The target is an ArsR family transcriptional regulator from unclassified Candidatus Bathyarchaeota, possibly one domain of it.

Target sequence: MGRRRLVFDYRSWKARVVAMELTSKLGRAIIGRMREKTYITASQLARDLNAPLPTVLYHLTRLRIAGLVEMYRGYGKRFRPVIYYKLSPSEVVIDLGGEKIERGGEGENRDRGGCDRERRGSKL

Starting nanobody, numbered sequentially along the chain: QVQLVETGGGLVQPGGSLRLSCTASGFTIKYEFLTWYRQAPGKQRELVAVIYPDDGSTNYTDSVRGRFTISRDNTKNMVYLQMNSLKPEDTAVYYCNVPTLRSWGQGTQVTVSS

The predicted pose of the binder on its target:
């Protein structure tokens, strides 16, 4: 699977940020647009989504601190420094912590995403 | 394994030309922010040229504008830098890069000397 995967414990503040952004219409629209454009500026997002720039920046900041969005330095058309935003993962998993039993026949690899949560073995 | 490998450098006389190649493996360059940098002895790396991912347009630092051309071949997963009208001040190690790469490759040495 050639996708980056982040795993957050359901009790974590990062899981809470993800839930809040997916509840927000603008939060979902930002994620959707960023899936269509690999690198995008906050101003481009604001124009594309017809949303106030400060509001877009608020959502981008929350997504960034939760690890879903990364910032990259780039250059505008007159070689001026600009910040580009990119979605970091293709998949986010909220781990409820309940299933530690290995499943027969599944064949899926163990997820070891950006979350520090890790299974230590099987549970019956 | 994510990797960028630069080739095509060499020794050339002033006014000459070279074409640098950058082979990408482990990822596709199609939607990436593609850049060339150079580093002369005792100096910091400086941006030389860029391809923007949104529209594929290009830009250059003033010292190379009109002489250098950045391009890409998405089917071969390669980035190029065509360098014409080379000057002694273009002497440097040249690196290709994308924003998500965390380390620099070895680069390719370009030496412009009579």
């Amino acid at each position: 699977m050639g996708r980056r995967r982040l795993v957050f414990d359901y009790r974590s503040w990062k899981a809470r940020v993800v839930a809040m952004e997916l509840t927000s219409k603008l939060g979902r629209a930002i994620i959707g647009r960023m899936r269509e454009k690999t690198y995008i500026t906050a101003s481009q997002l604001a124009r594309d989504l017809n949303a106030p720039l400060p509001t877009v920046l608020y959502h981008l900041t929350r997504l960034r601190i939760a690890g879903l969005v990364e910032m990259y330095r780039g250059y505008g058309k007159r070689f001026r420094p600009v910040i580009y935003y990119k979605l970091s993962p293709s998949e986010v998993v909220i781990d409820l912590g309940g299933e530690k039993i290995e499943r027969g026949g599944e064949g899926e690899n163990r997820d070891r995403g950006g979350c520090d949560r890790e299974r230590r073995g099987s549970k019956l | 394994q994510v990797q960028l490998v630069e080739t095509g450098g060499g020794l050339v006389q002033p006014g000459g030309s070279l074409r640098l190649s950058c082979t990408a493996s482990g990822f596709t360059i199609k939607y990436e922010f593609l850049t060339w940098y150079r580093q002369a002895p005792g100096k910091q790396r400086e941006l030389v040229a860029v391809i923007y991912p949104d529209d594929g347009s290009t830009n250059y630092t003033d010292s190379v504008r009109g002489r250098f051309t950045i391009s890409r071949d998405n089917t071969k997963n390669m980035v190029y830098l065509q360098m014409n009208s080379l000057k002694p001040e273009d002497t440097a190690v040249y690196y290709c890069n994308v924003p998500t790469l965390r380390s620099w490759g070895q680069g390719t040495q370009v030496t412009v000397s009579s």

All structures and outcomes here are computed from predicted binding interfaces rather than measured.

## Design 1

What does P99L+T100W, in CDR3, do to the starting nanobody?

Prediction: The modelled interaction gets stronger, and this design becomes the reference. The binder's Leu99 keeps proline's contacts with target Tyr39 and Tyr72 and also reaches Tyr84. Trp100 stays against target Tyr72 but gives up threonine's contact with Lys86. Binder Tyr52 also settles against target Gly76 and Lys77. Larger nonpolar side chains plausibly cover the tyrosine rings better, though neither mutation can be credited alone.

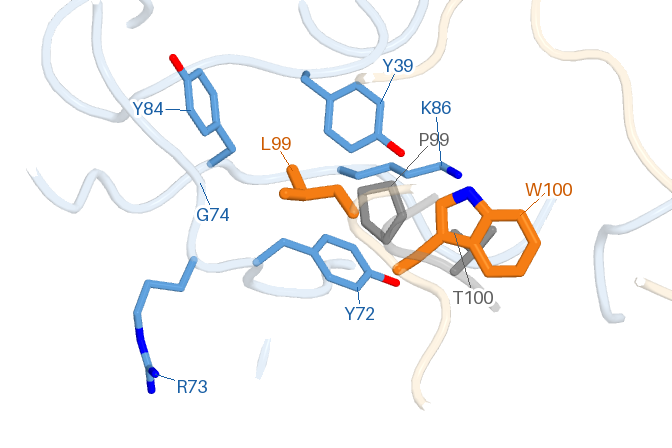
P99L+T100W near target Tyr39, Tyr72 and Tyr84, with old side chains gray, new ones orange and target residues blue. In every panel, a dashed line is a polar contact in that particular model; the discussion ignores those that don't recur across predictions.

## Design 2

How does Y31F+F33Y+D55V+S57F, across CDR1 and CDR2, fare?

Prediction: It is strongly disfavored by the calculation, which finds no reliable binding arrangement. In the reference, binder Tyr31 touches target Thr38, and Phe33 lies against Tyr39 and Tyr84. Binder Asp55 and Ser57 hold target Lys77 by a salt bridge and a hydrogen bond, which valine and phenylalanine side chains cannot supply. The new hydroxyl at 33 might also fit poorly.

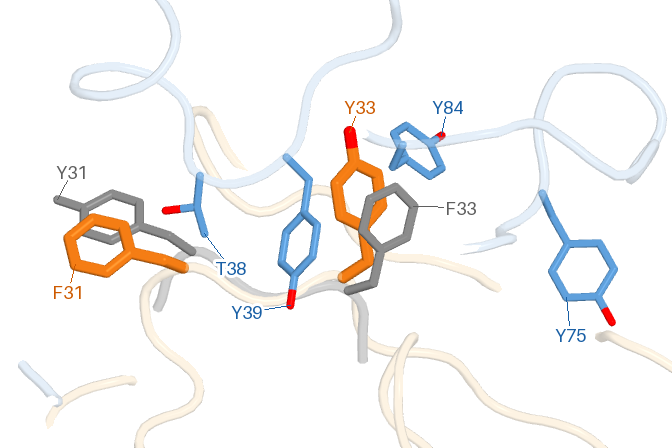
F33Y and Y31F with target Thr38, Tyr39 and Tyr84.

## Design 3

What follows from Y52D in CDR2 together with L99E+W100Y+R102I in CDR3?

Prediction: The combination is predicted to be very damaging, and the complex cannot be placed with certainty. Binder Tyr52 normally hydrogen-bonds to the backbone of target Tyr75 and Gly76, beyond the likely reach of a short aspartate. Glu99 would bring charge to the target tyrosines that leucine covers. Binder position 100 also gets a smaller ring, while Arg102 has no regular partner to lose.

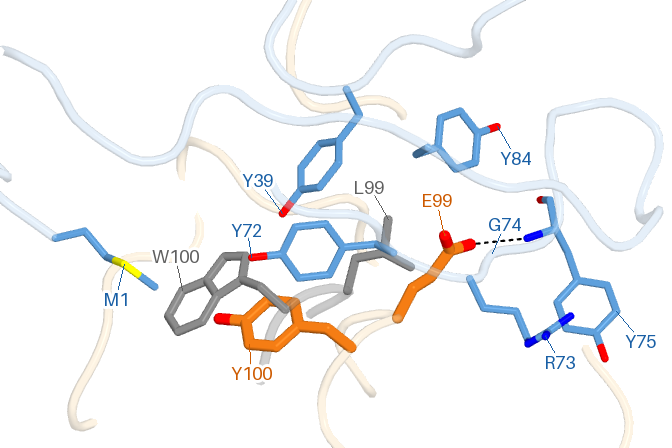
L99E and W100Y with target Tyr39, Tyr72 and Tyr84.

## Design 4

How does Y31H+Y52L, in CDR1 and CDR2, compare with the reference?

Prediction: The modelled interaction gets weaker. Binder His31 only grazes target Thr38 and Tyr39. Leu52 merely brushes target Tyr84, abandoning tyrosine's backbone hydrogen bonds and its contact with Gly76 and Lys77. Binder Asp55 and Ser57 release Lys77 too, although Asp54 meets target Lys37. Leucine's shorter reach and lack of a polar group are a plausible cause.

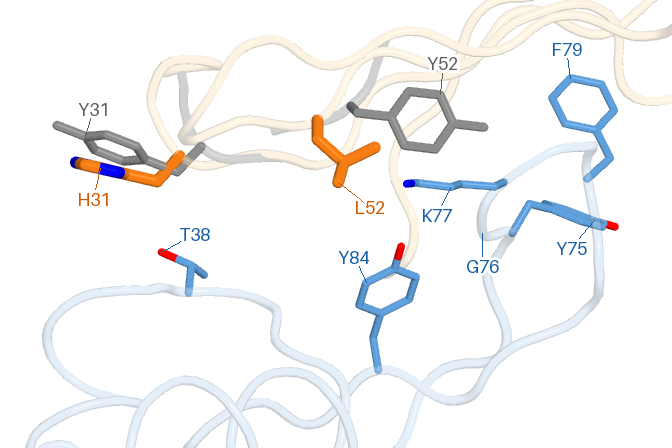
Y52L+Y31H with target Thr38, Tyr75, Gly76, Lys77 and Tyr84.

## Design 5

What happens with Y52L+L99K, in CDR2 and CDR3?

Prediction: The calculation heavily disfavors it and yields no dependable complex. Leucine again removes the hydrogen-bonding group at binder position 52, while Lys99 would carry a charge into the patch formed by target Tyr39, Tyr72 and Tyr84. The result is more severe than in Design 4, which also has Leu52, suggesting that lysine adds to the harm.

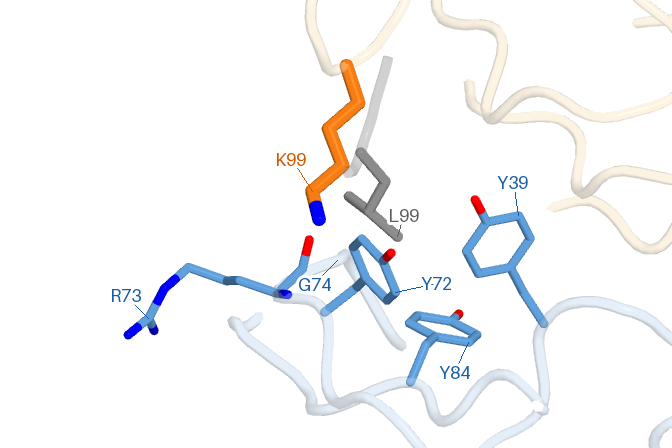
L99K with target Tyr39, Tyr72 and Tyr84.

## Design 6

What is the effect of G26Q, in CDR1?

Prediction: It is predicted to be tolerated, with no real change, and the reference stays. Binder Gly26 has no consistent target contact, and glutamine only skims target Met1. The position seems too peripheral for an added side chain to matter.

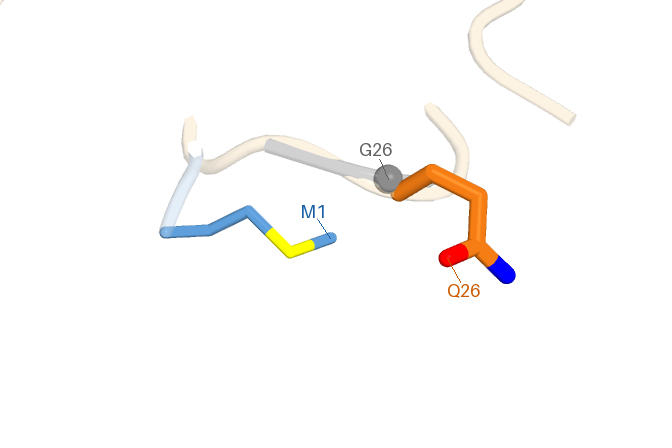
G26Q with target Met1.

## Design 7

How does CDR2 respond to P53L+D55I?

Prediction: This pair is disfavored by the calculation. Binder Pro53 rests on target Tyr39, whereas leucine just grazes Thr38. Ile55 loses the salt bridge to target Lys77 and finds no replacement. Binder Tyr52 and Ser57 also slip from Lys77, while Thr61 gains contact with target Phe79. Proline's rigid ring may help shape this loop, but the pair does not isolate its role.

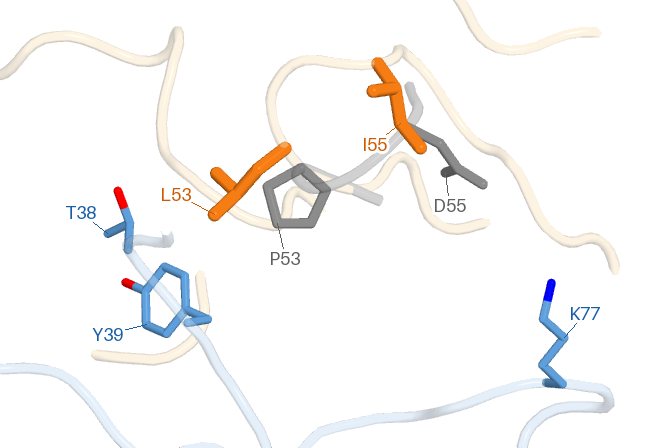
P53L+D55I with target Thr38, Tyr39 and Lys77.

## Design 8

What does Y31H+L99Y, in CDR1 and CDR3, do?

Prediction: It is predicted to be highly damaging, leaving the binder without a credible placement. Histidine replaces the binder tyrosine beside target Thr38, and Tyr99 replaces the leucine nestled among target Tyr39, Tyr72 and Tyr84. An aromatic surface need not welcome another ring, and tyrosine may be too bulky or rigid here, though histidine could contribute.

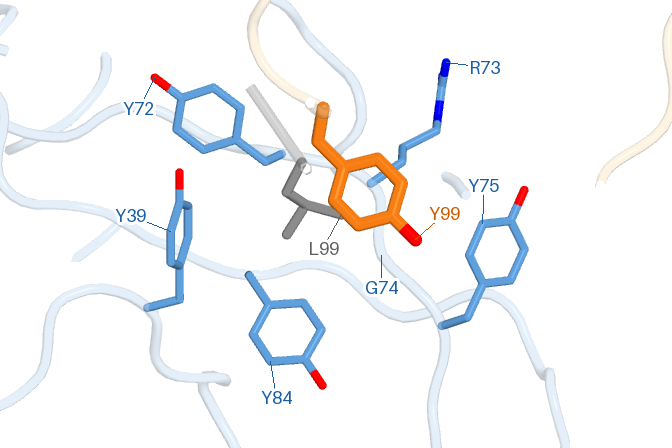
L99Y with target Tyr39, Tyr72 and Tyr84.

## Design 9

What comes of D55S alone, in CDR2?

Prediction: The modelled interaction is essentially unchanged, and the mutation is not kept. Serine gives up the salt bridge to target Lys77, and binder Tyr52 and Ser57 lose contact with that lysine. Meanwhile, binder Thr61 meets target Phe79 and Leu99 reaches Tyr75. The salt bridge therefore looks dispensable, which points toward Leu53 or the nonpolar Ile55 as the problem in Design 7.

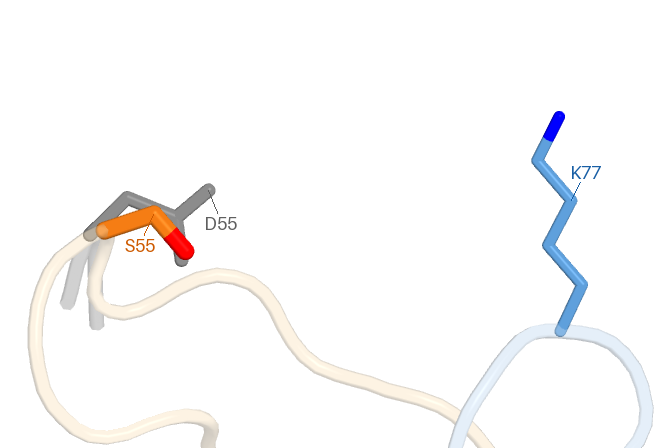
D55S with target Lys77.

## Design 10

How is Y31M, in CDR1, received?

Prediction: The calculation is indifferent to it, so the reference stands. Binder Met31 leans on target Thr38 just as tyrosine does. This contact apparently needs neither a ring nor a hydroxyl.

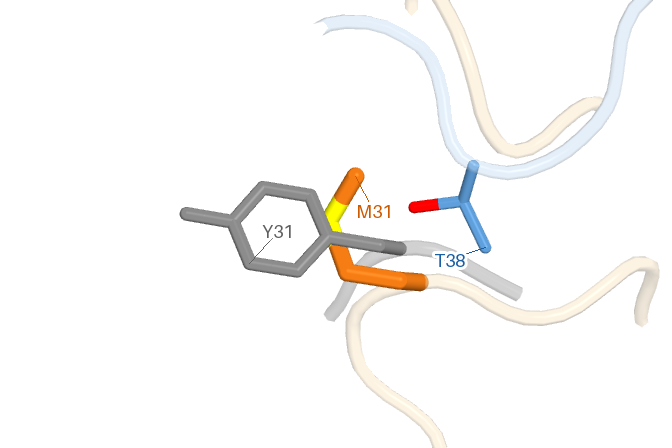
Y31M with target Thr38.

## Design 11

What results from F33Y+P53L+L99M+W100L, spanning all three CDRs?

Prediction: The set is strongly disfavored, and no trustworthy complex emerges. In the reference, binder Phe33, Pro53 and Leu99 all touch target Tyr39, and Trp100 covers Tyr72. The replacements are largely nonpolar, so hydrophobicity alone seems insufficient and shape probably matters. No single mutation can be blamed.

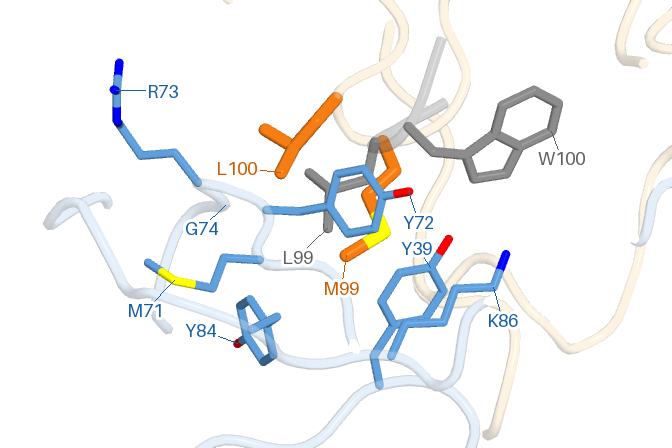
W100L and L99M laid onto the reference's pose, with target Tyr39, Tyr72 and Tyr84.

## Design 12

What does E32I+Y52I, in CDR1 and CDR2, bring about?

Prediction: A large loss is predicted, with the binder's position left unresolved. Binder Glu32 hydrogen-bonds to target Tyr39, and Tyr52 to the backbone of target Tyr75 and Gly76. Isoleucine's side chain can do neither, so the pair probably removes polar anchors from separate parts of the site at once.

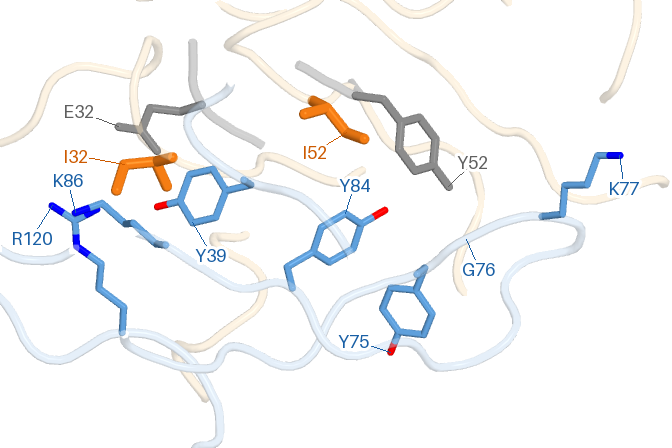
Y52I+E32I with target Tyr39, Tyr75, Gly76 and Lys77.

## Design 13

How does G26L+Y52D+L99Y+R102T, touching every CDR, turn out?

Prediction: It is predicted to be severely damaging, and the model settles on no convincing arrangement. Binder Gly26 and Arg102 make no lasting target contacts, so suspicion falls on the other mutations. Asp52 removes the ring lying along target Gly76 and Lys77, and Tyr99 may crowd the target tyrosines. Each also appears in an earlier, strongly disfavored design.

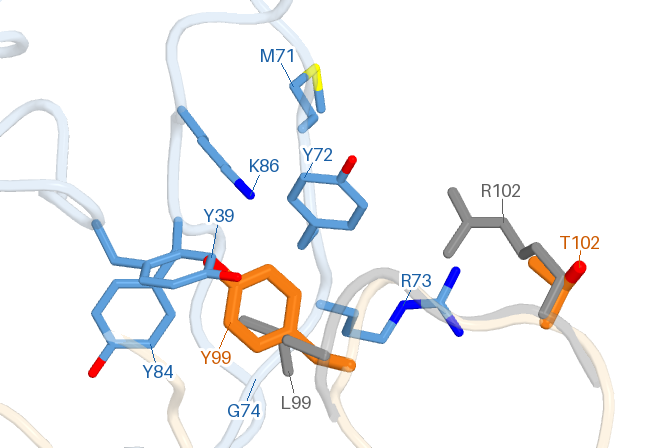
L99Y and R102T laid onto the reference's pose, with target Tyr39, Tyr72 and Tyr84.

## Design 14

What is the outcome of F33I+N59G, in CDR1 and CDR2?

Prediction: The pair is favored by the calculation and joins P99L+T100W in the reference. Binder Ile33 retains phenylalanine's contacts with target Tyr39 and Tyr84. Gly59 loses asparagine's hydrogen bond to the target Lys77 backbone and only skims Phe79. Binder Tyr52 leaves Gly76 and now hydrogen-bonds to the Lys77 backbone and Tyr84. Binder Asp54 meets target Lys37, while the Asp55 salt bridge disappears. Smaller side chains may let Tyr52 reseat, though their separate contributions are unknown.

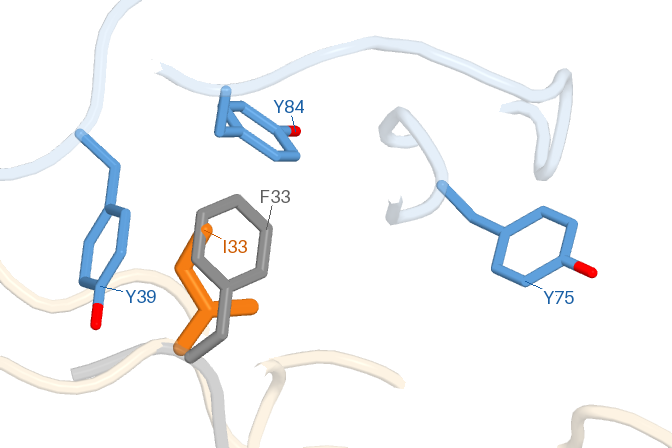
F33I with target Tyr39, Tyr75 and Tyr84.

## Design 15

How does Y52L+S57K, within CDR2, compare with this reference?

Prediction: The modelled interaction weakens. The binder shifts on the target, and Leu52 keeps only a glancing touch on target Tyr84, losing tyrosine's hydrogen bonds to Tyr75, Lys77 and Tyr84. Binder Lys57 lies more fully against target Lys77 than serine does, and Asp54 forms a salt bridge with target Lys37. These gains apparently cannot replace the ring, and neighboring lysines may also repel.

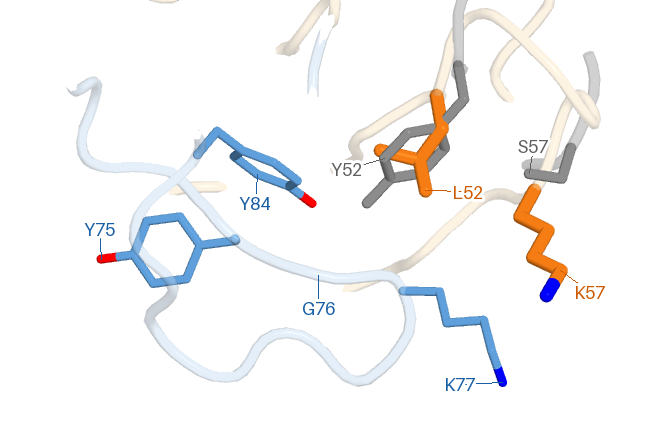
Y52L+S57K with target Tyr75, Gly76, Lys77 and Tyr84.

## Design 16

What does Y52W do on its own in CDR2?

Prediction: It is predicted to be advantageous and is carried into the reference. Binder Trp52 lies across target Gly76 and Lys77 and retains a hydrogen bond to Tyr84. Tyrosine's backbone hydrogen bonds vanish, as does the contact between binder Asp54 and target Lys37. Glycine leaves the target backbone exposed, so a broad, flat indole may gain more by covering it than those bonds provide.

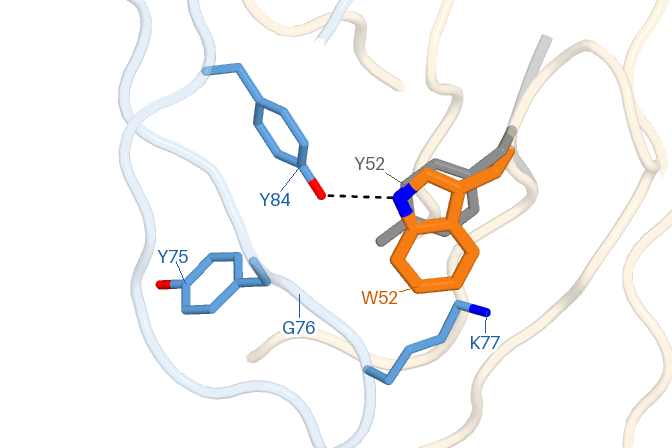
Y52W with target Tyr75, Gly76, Lys77 and Tyr84.

## Design 17

What happens when I29V+Y31H in CDR1 joins V50I+G59S in CDR2?

Prediction: The modelled interaction gets stronger, and all four mutations enter the reference. Binder Ile50 extends valine's contact with target Phe79 to Tyr75. Ser59 sits against target Lys77 and hydrogen-bonds to its backbone. Binder Val29, like isoleucine, stays clear of the target, and His31 only brushes Thr38 and Tyr39. Binder Asp54 gains hydrogen bonds to target Thr38, while Glu32 lies less closely on Tyr39. The CDR2 changes are the likeliest contributors, but none is isolated. His31 evidently can be accommodated, shifting suspicion toward its partners in Designs 4 and 8.

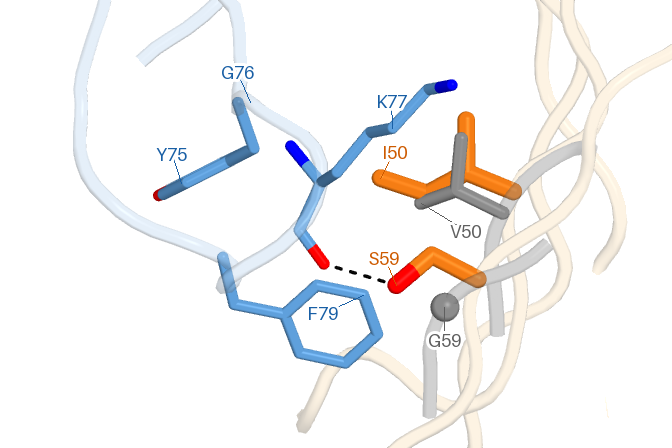
V50I and G59S with target Tyr75, Lys77 and Phe79.

## Design 18

What effect does L101R have in CDR3?

Prediction: It is predicted to be tolerated, without clear gain or loss, and is not retained. Neither leucine nor arginine at binder position 101 engages the target consistently, which probably explains why the added charge matters so little.

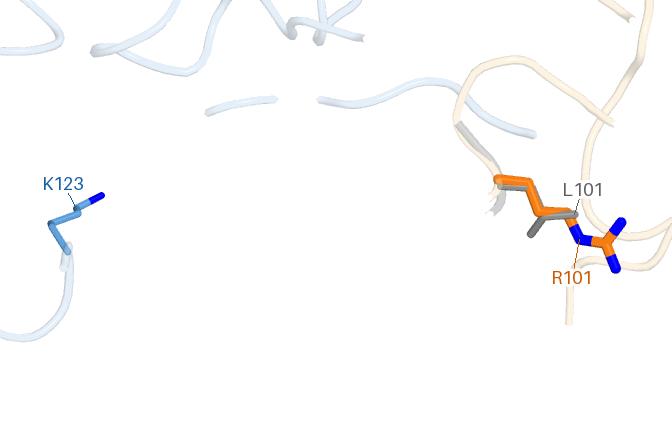
L101R with target Lys123.

## Design 19

What does W52Y do in the current CDR2?

Prediction: The calculation disfavors it, so tryptophan stays. Binder Tyr52 hydrogen-bonds to the backbone of target Tyr75 and Gly76 and still touches Lys77, but it loses tryptophan's bond to Tyr84 and its close cover of Gly76. As in Design 16, the broader ring appears to be worth more than the backbone bonds.

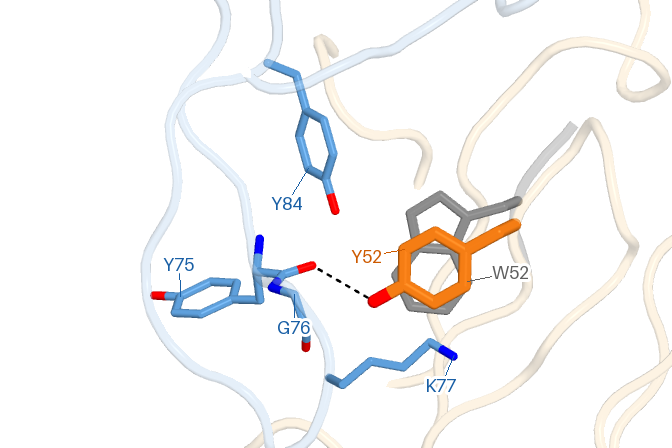
W52Y with target Tyr75, Gly76, Lys77 and Tyr84.

## What the predictions favor

The best design overall is Design 17, carrying I29V+Y31H+F33I+V50I+Y52W+N59S+P99L+T100W. Its interface is modelled with confidence, and its predicted interaction is much stronger than the starting nanobody's.

Final sequence: QVQLVETGGGLVQPGGSLRLSCTASGFTVKHEILTWYRQAPGKQRELVAIIWPDDGSTSYTDSVRGRFTISRDNTKNMVYLQMNSLKPEDTAVYYCNVLWLRSWGQGTQVTVSS

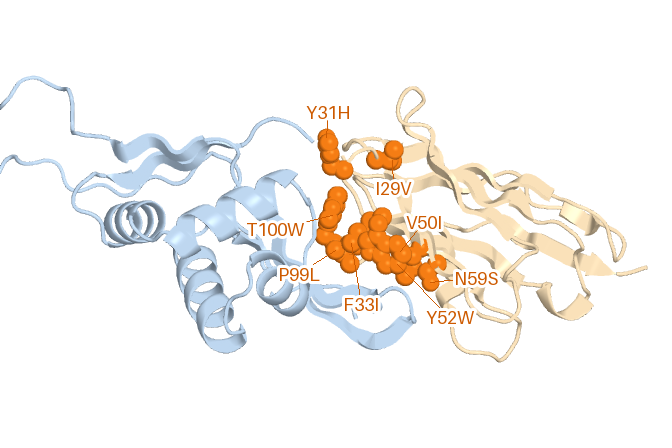
The whole final complex, with the target pale blue, the binder pale orange and side chains that differ from the start as orange spheres.

The predictions favor well-fitted nonpolar cover for the target's aromatic residues. Binder Ile33 and Leu99 meet target Tyr39 and Tyr84, with Leu99 and Trp100 on Tyr72. Binder Ile50 and framework Leu47 cover target Tyr75 and Phe79, with Thr61 also on Phe79.

The clearest single preference is at binder position 52, where a broad aromatic side chain that can donate a hydrogen bond suits target Gly76, Lys77 and Tyr84, and tryptophan beats tyrosine. Polar anchors complete the interface: binder Glu32 to target Tyr39, Asp54 to Thr38, and Ser59 to the Lys77 backbone. Binder positions 26, 31, 55 and 101 show some freedom.

Designs with aliphatic or acidic residues at binder position 52, charge or tyrosine at 99, tyrosine at 33, or replacements for Glu32 or Pro53 are all disfavored. These mutations appear only in combinations, so they are best avoided as suspects rather than proven causes.